# Substitutions in an antibody Fv against Thermococcus chorismate mutase

Target, chorismate mutase from Thermococcus: MQDRVLKIKELRGEIDRIDEEIIKLLEKRLEVAREIGTLKAAAGLPIIDNEREREVLERAKKFRRIFEAIIAVSRDVQHL

Starting Fv, with heavy (HC) and light (LC) chains each numbered sequentially: VH: QVQLQESGPGLVAPSQSLSITCTVSGFSLTKNPVNWVRQPPGKGLEWLGMILPRGSTVYNSALKSRLSISKDNSKSQVFLKMNSLHTDDTARYYCARAKDGVMDYWGQGTTLTVSS VL: DIVLTQSPASLSASVGETVTITCRASGNIDKVLAWYQQKQGKSPQLLVYYASKLADGVPSRFSGSGSGTQYSLKINSLQPEDFGSYYCQHYKRAPYTFGGGTKLEIK

Predicted starting complex, target first:
């Protein structure tokens, strides 16, 4: 019983470290998305690209709903 | 502590080229864009362009044929080059860090005089 | 390019008065607008971003407002240190153009 509780605590610590890396990657993705949006605006291109978004969501597979949220947050930060 | 400092030639003849260096500290050029802005004596601010963290540039369309922005991330330096100078290019030149598009830290500026 | 028309070009006011400076955009900028203060001989300093958010360290007597194409900067209870020039700037999409400026002189 106590050994199982300690193991759960260890695994939760591992989840916390994984979540930290996910957050870092999300921030980096947002930096790249901002640069893309800036270049599109300067070129007179539409910032929202439905074909590109479809490709991203298809690659996400079981994580599709997570990537839908990621895209939505990216638009919010860019004031779209 | 974020700081930007411009250095340039001060006085240049018409038709020559300008090179101004912006030296930054307290942030990384790989994380924030840097903008260039100029102000002719007694006049308003004019946005010249910017360099993005990954090296792409965007210019004021009126000046893009004469203007080049580059950087050296390892030296924390951004460079503004302008060719074919006119007396109308006389101004104070600023570099500024951008965060989310807003210029939150500015250098003190350096004055360029273009005189024949 | 989005053009910002700032008014008035200059104004005089007394310490303690309230002033309003306006900035009109040639197209919708969705509150993606900043205000800068420039004291004579100094670099510009950020006052307001996203139309209404105060930059760190800016006194609460400054406030920004607006949406769409119409924006304002209000300075309540003017202080001697508030004189100088004020510029709006949009950052919706490059080029990030400035308004023509407003010179505020204290009577």

All structures and effects on binding were computed, and should be read as plausible estimates rather than measurements.

## 1. HC Pro53Lys + LC Ala94Trp

HC Pro53Lys + LC Ala94Trp was predicted to be deleterious. The pair put a positive charge in CDR-H2 and a bulky ring in CDR-L3. Neither this variant nor the starting Fv could be placed reliably on the target, so contacts could not explain the result. The starting Fv remained the incumbent.

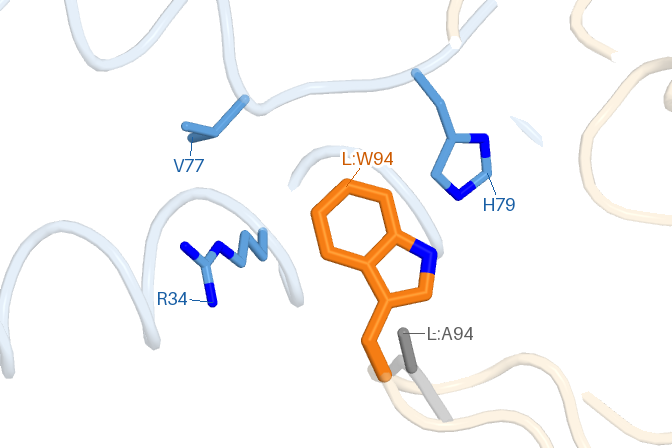
LC Ala94Trp near target Arg34, Val77 and His79, with the old binder overlaid on the new pose (old side chain gray, new orange, target residues blue). Here and below, any dashes link polar atoms that lie close in one sampled model; the text counts only contacts that most of the models share.

## 2. HC Gly55Ser + HC Val58Ile

With HC Gly55Ser + HC Val58Ile, predicted binding was greatly improved, and the variant became the incumbent. A defined pose emerged, with CDR-H2 against a target helix: HC Ile58 rested on Leu39 and Ala42, while HC Ser55 grazed Glu35. Isoleucine's extra carbon may have covered the nonpolar patch better, and serine may have restrained the loop, but their contributions were not separated.

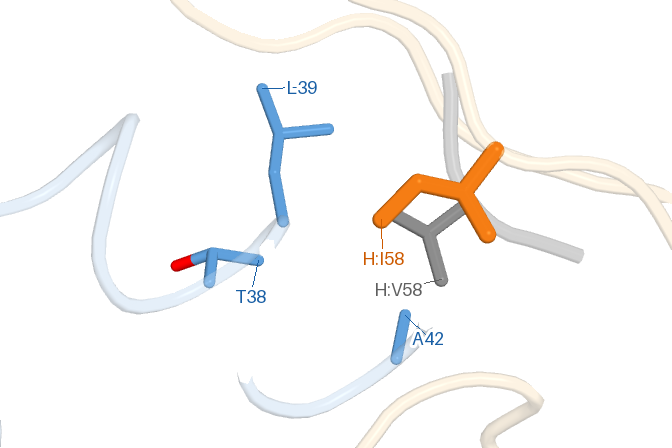
HC Val58Ile with target Thr38, Leu39 and Ala42.

## 3. HC Leu52Asn

HC Leu52Asn sharply reduced predicted binding. The CDR-H2 leucine had lain against target Glu35, Thr38 and Leu39, whereas the variant had no reliable pose. Asparagine is similar in size but polar, so the site probably depended on hydrophobic packing.

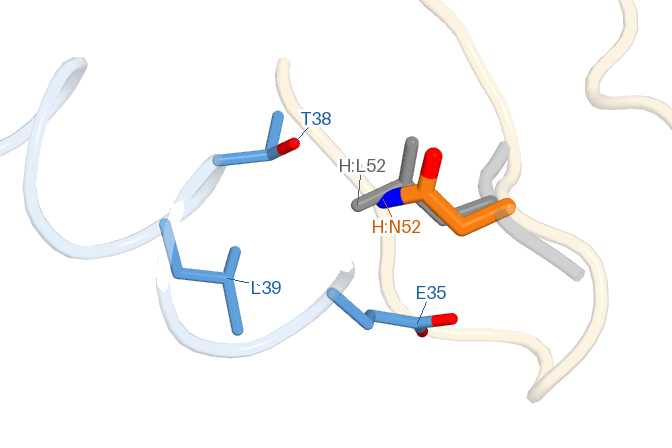
HC Leu52Asn overlaid on the earlier pose, with target Glu35, Thr38 and Leu39.

## 4. HC Arg54Leu

HC Arg54Leu was predicted to be beneficial and was carried forward. The CDR-H2 arginine had contacted target Val32 and Glu35, but its positive charge lay close to that of target Lys28. Leucine kept both contacts and the backbone hydrogen bond to Glu35, and also reached Glu31. The gain plausibly came from relieving repulsion while offering Val32 a nonpolar partner.

Elsewhere, HC Ser55 gained a backbone hydrogen bond to target Glu35. LC Ala94 settled against target Ala42, their backbones hydrogen-bonded, and LC Arg93 lost its packing against target Ala41.

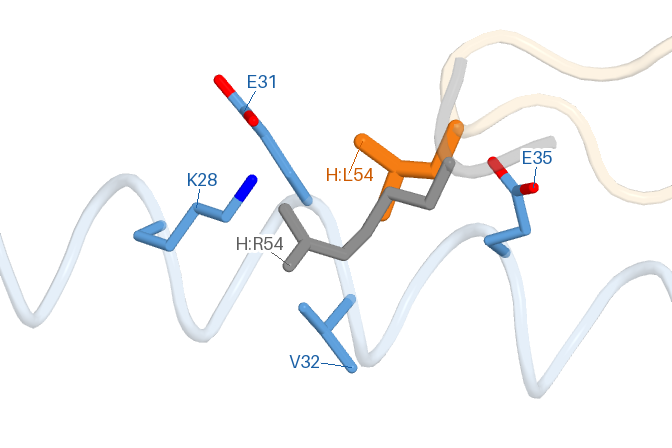
HC Arg54Leu with target Lys28, Glu31, Val32 and Glu35.

## 5. HC Ser56Gly

For HC Ser56Gly, predicted binding was reduced. This CDR-H2 serine had hydrogen-bonded to target Glu35 through both backbone and side chain, and had packed against Glu35 and Leu39. Glycine kept only the backbone bond, suggesting that the small hydroxyl side chain helped hold the glutamate.

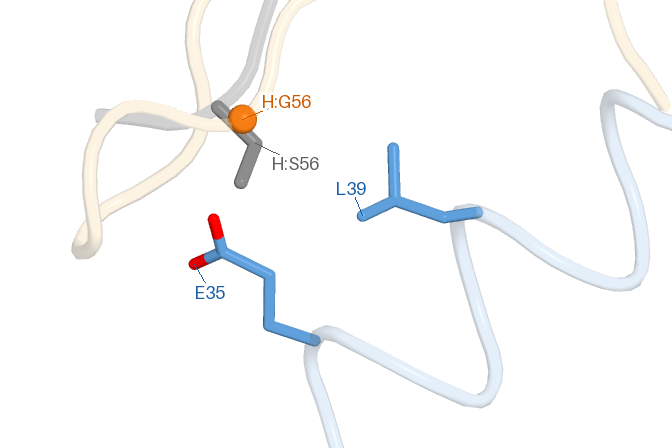
HC Ser56Gly with target Glu35 and Leu39.

## 6. LC Tyr96Thr

LC Tyr96Thr was predicted to be deleterious. The CDR-L3 tyrosine had leaned on target Ala42, but the shorter threonine made no persistent target contact. LC Ala94 also lost its packing and backbone bond with Ala42, although LC Arg93 regained target Ala41. The ring may therefore have both supplied a contact and positioned the loop.

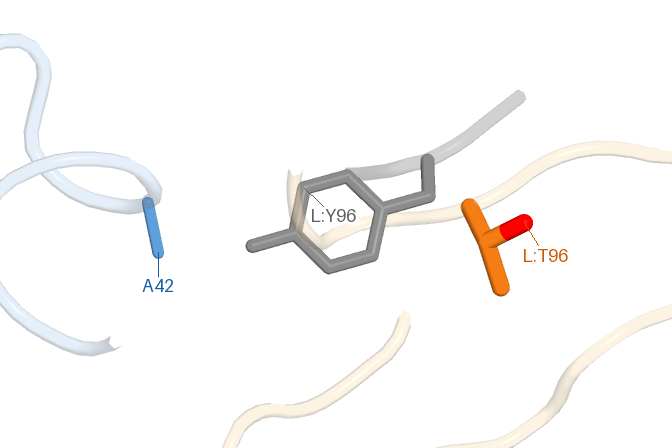
LC Tyr96Thr with target Ala42.

## 7. LC Val32Phe + LC Tyr96Phe

Together, LC Val32Phe + LC Tyr96Phe reduced predicted binding. LC position 32, in CDR-L1, had no consistent target contact with either side chain, and LC Phe96 met target Ala42 as tyrosine had. The only contact lost was the backbone hydrogen bond from HC Ser55 to target Glu35. The effect may have been indirect and could not be assigned to either substitution.

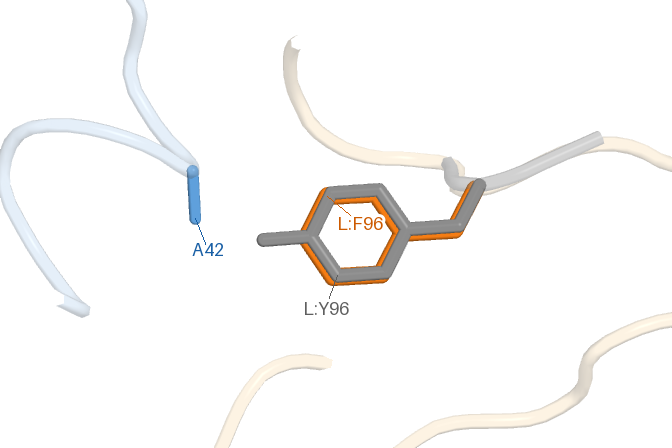
LC Tyr96Phe with target Ala42.

## 8. HC Leu54Trp

HC Leu54Trp was predicted to be strongly deleterious. Leucine had fitted against target Glu31, Val32 and Glu35, with a backbone bond to Glu35; with tryptophan, the Fv could no longer be placed with confidence. Since the long but flexible arginine had been accommodated here, the indole's rigid bulk was a likely cause.

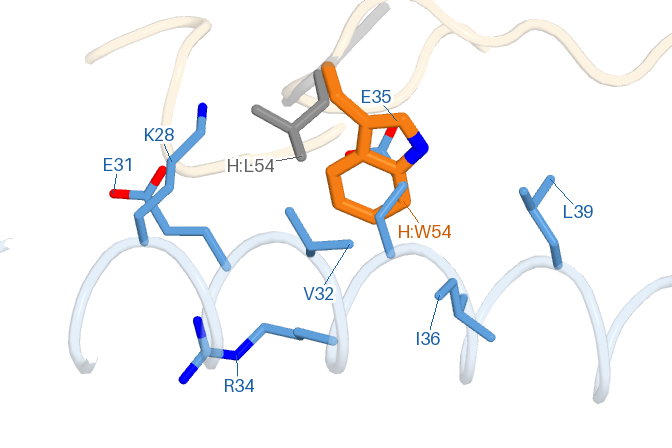
HC Leu54Trp overlaid on the earlier pose, with target Lys28, Glu31, Val32, Arg34, Glu35, Ile36 and Leu39.

## 9. HC Pro53Leu

After HC Pro53Leu, predicted binding was greatly reduced. Proline had only brushed target Glu35, yet the variant lacked a dependable pose. So marginal a contact did not explain the loss, although a change in the shape of CDR-H2 was possible.

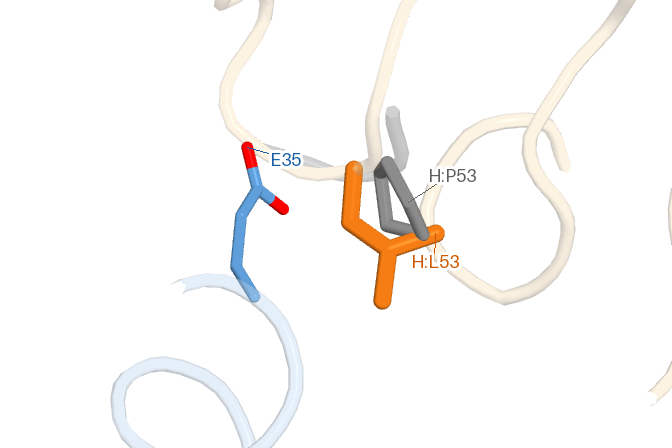
HC Pro53Leu overlaid on the earlier pose, with target Glu35.

## 10. HC Pro53Trp

HC Pro53Trp improved predicted binding, giving a new incumbent. Where proline had skimmed target Glu35, tryptophan spread across Arg34, Glu35 and Thr38 and formed a backbone hydrogen bond to Glu35. Replacing proline frees a backbone NH, but leucine would have done that too. The benefit therefore probably required the broad, flat indole, which can lie over the aliphatic parts of charged side chains.

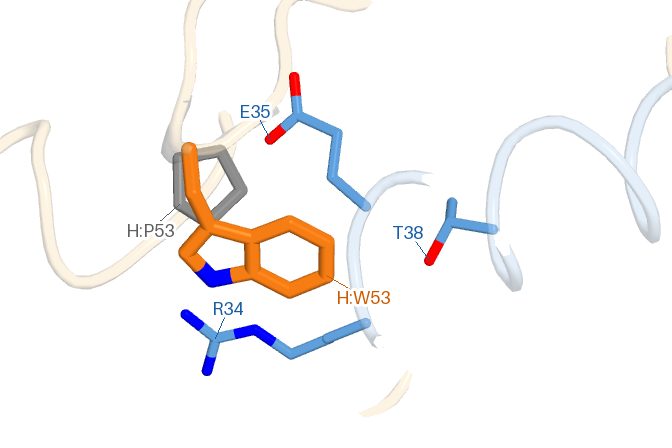
HC Pro53Trp with target Arg34, Glu35 and Thr38.

## 11. HC Leu54Ile

HC Leu54Ile was predicted to be highly deleterious. In the incumbent, leucine touched target Val32 and Glu35 and retained its backbone bond to Glu35; its isomer yielded no reliable pose. Hydrophobicity alone was apparently insufficient, and isoleucine's branch next to the backbone may have crowded the loop.

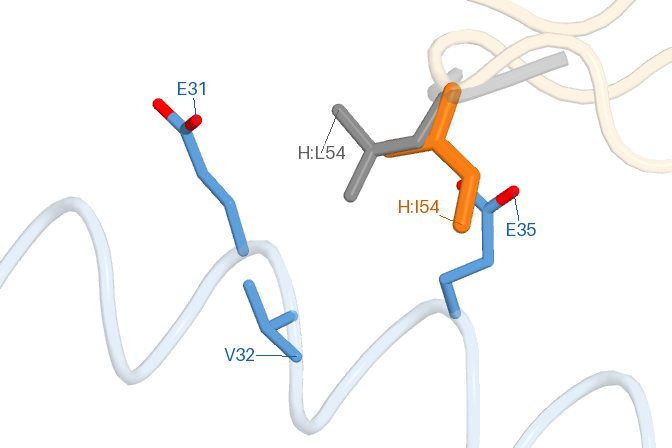
HC Leu54Ile overlaid on the earlier pose, with target Glu31, Val32 and Glu35.

## 12. HC Leu54Gly

With HC Leu54Gly, predicted binding fell steeply. The side chain that had met target Val32 and Glu35 was removed, and the pose became uncertain. Both lost packing and added backbone flexibility could have contributed.

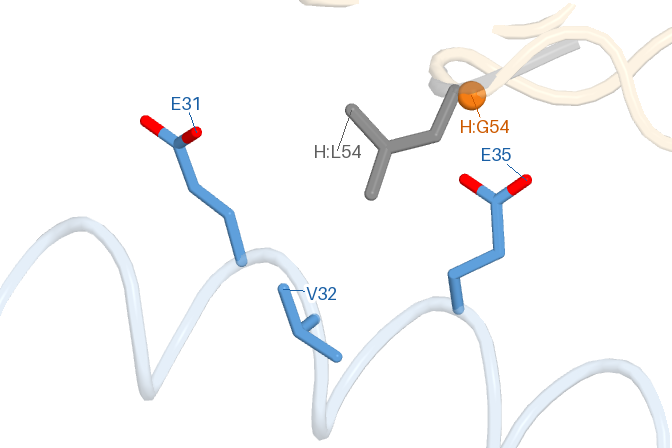
HC Leu54Gly overlaid on the earlier pose, with target Glu31, Val32 and Glu35.

## 13. HC Leu54Asp

The HC Leu54Asp variant had much reduced predicted binding. Leucine's contacts with target Val32 and Glu35 gave way to an ill-defined pose. A carboxylate here would presumably suit Val32 poorly and be repelled by target Glu31 and Glu35, despite the nearby Lys28.

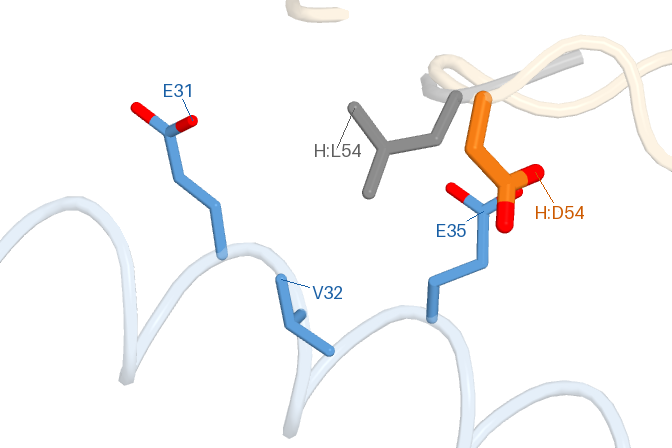
HC Leu54Asp overlaid on the earlier pose, with target Glu31, Val32 and Glu35.

## 14. HC Trp53Pro + HC Ser56Thr

HC Trp53Pro + HC Ser56Thr was predicted to be strongly deleterious. Restoring proline exchanged tryptophan's backbone bond and its coverage of target Arg34, Glu35 and Thr38 for a faint contact with Glu35. HC Thr56 preserved serine's hydrogen bonds to Glu35 and its packing against Glu35 and Leu39. Meanwhile, HC Leu52 lost target Leu39 and HC Leu54 regained target Glu31. The contacts pointed toward the loss of tryptophan, but threonine was not tested alone and may have shared in the cost.

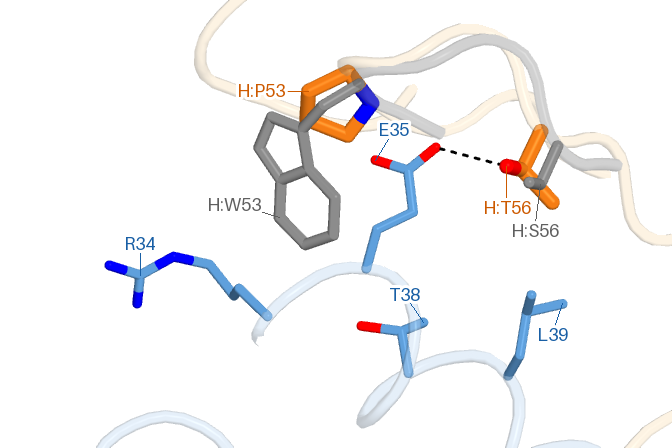
HC Trp53Pro + HC Ser56Thr with target Arg34, Glu35, Thr38 and Leu39.

## 15. LC Arg93Val

LC Arg93Val left predicted binding essentially unchanged and was not retained. The CDR-L3 arginine had rested on Gly44 in a target loop, whereas valine made glancing contacts with Ala41, Ala42 and Gly44. Neither arginine's length nor its charge appeared important here.

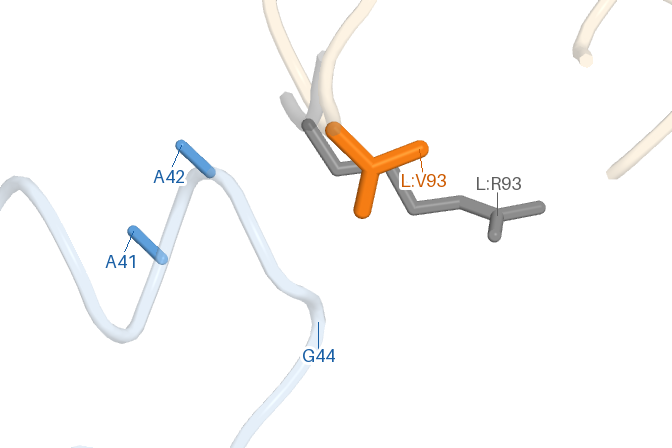
LC Arg93Val with target Ala41, Ala42 and Gly44.

## 16. LC Ala94Ser

LC Ala94Ser was predicted to be neutral, and the incumbent stood. Serine reproduced alanine's packing against target Ala42 and the hydrogen bond between their backbones. That bond needs no side-chain atoms, which may explain why the added hydroxyl mattered little.

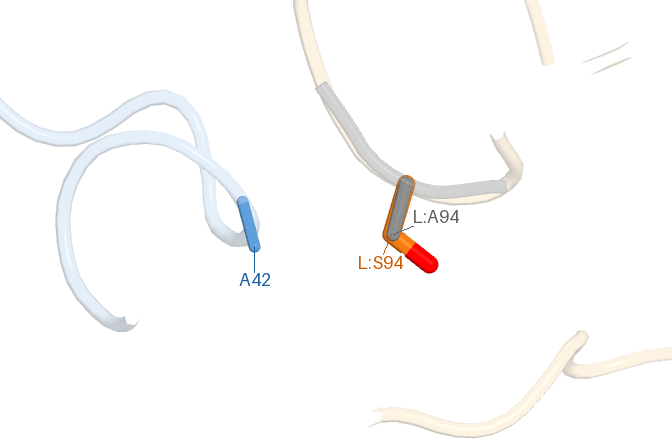
LC Ala94Ser with target Ala42.

## Final design and predicted preferences

The best design overall was variant 10: VH: QVQLQESGPGLVAPSQSLSITCTVSGFSLTKNPVNWVRQPPGKGLEWLGMILWLSSTIYNSALKSRLSISKDNSKSQVFLKMNSLHTDDTARYYCARAKDGVMDYWGQGTTLTVSS VL: DIVLTQSPASLSASVGETVTITCRASGNIDKVLAWYQQKQGKSPQLLVYYASKLADGVPSRFSGSGSGTQYSLKINSLQPEDFGSYYCQHYKRAPYTFGGGTKLEIK

It carried HC Pro53Trp + HC Arg54Leu + HC Gly55Ser + HC Val58Ile. Its predicted binding was greatly improved over the start, and its interface was modelled with moderate confidence.

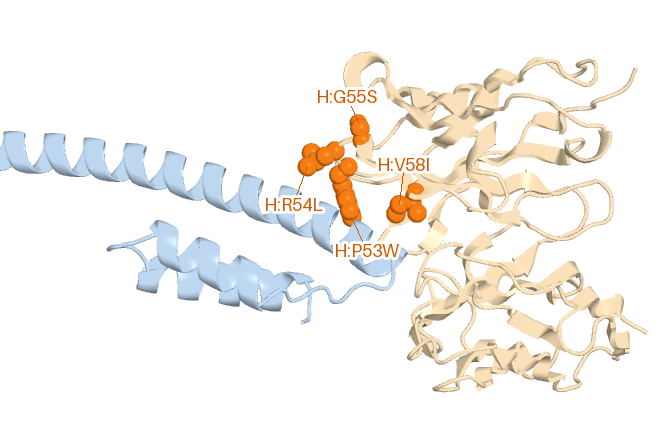
The final complex, with the target pale blue, the binder pale orange and side chains that differ from the start as orange spheres.

The predictions favored a CDR-H2 that hydrogen-bonded to target Glu35 and covered the surrounding helix with nonpolar side chains. The bonds came from the backbone at HC positions 53, 54 and 56 and from the HC Ser56 hydroxyl. HC Leu52 covered target Thr38 and Leu39, the broad ring of HC Trp53 spanned Arg34 to Thr38, and HC Leu54 met Val32. HC Ile58, introduced only alongside HC Ser55, reached Leu39 and Ala42. In CDR-L3, the favored arrangement engaged target Ala42 with a small residue at LC position 94 and tyrosine at LC position 96, while LC position 93 accepted arginine or valine.

The predictions argued against polar asparagine at HC position 52, leucine or a return to proline at HC position 53, glycine at HC position 56 and threonine at LC position 96. HC position 54 appeared especially selective, with leucine favored over every charged, bulky, β-branched or minimal alternative tried.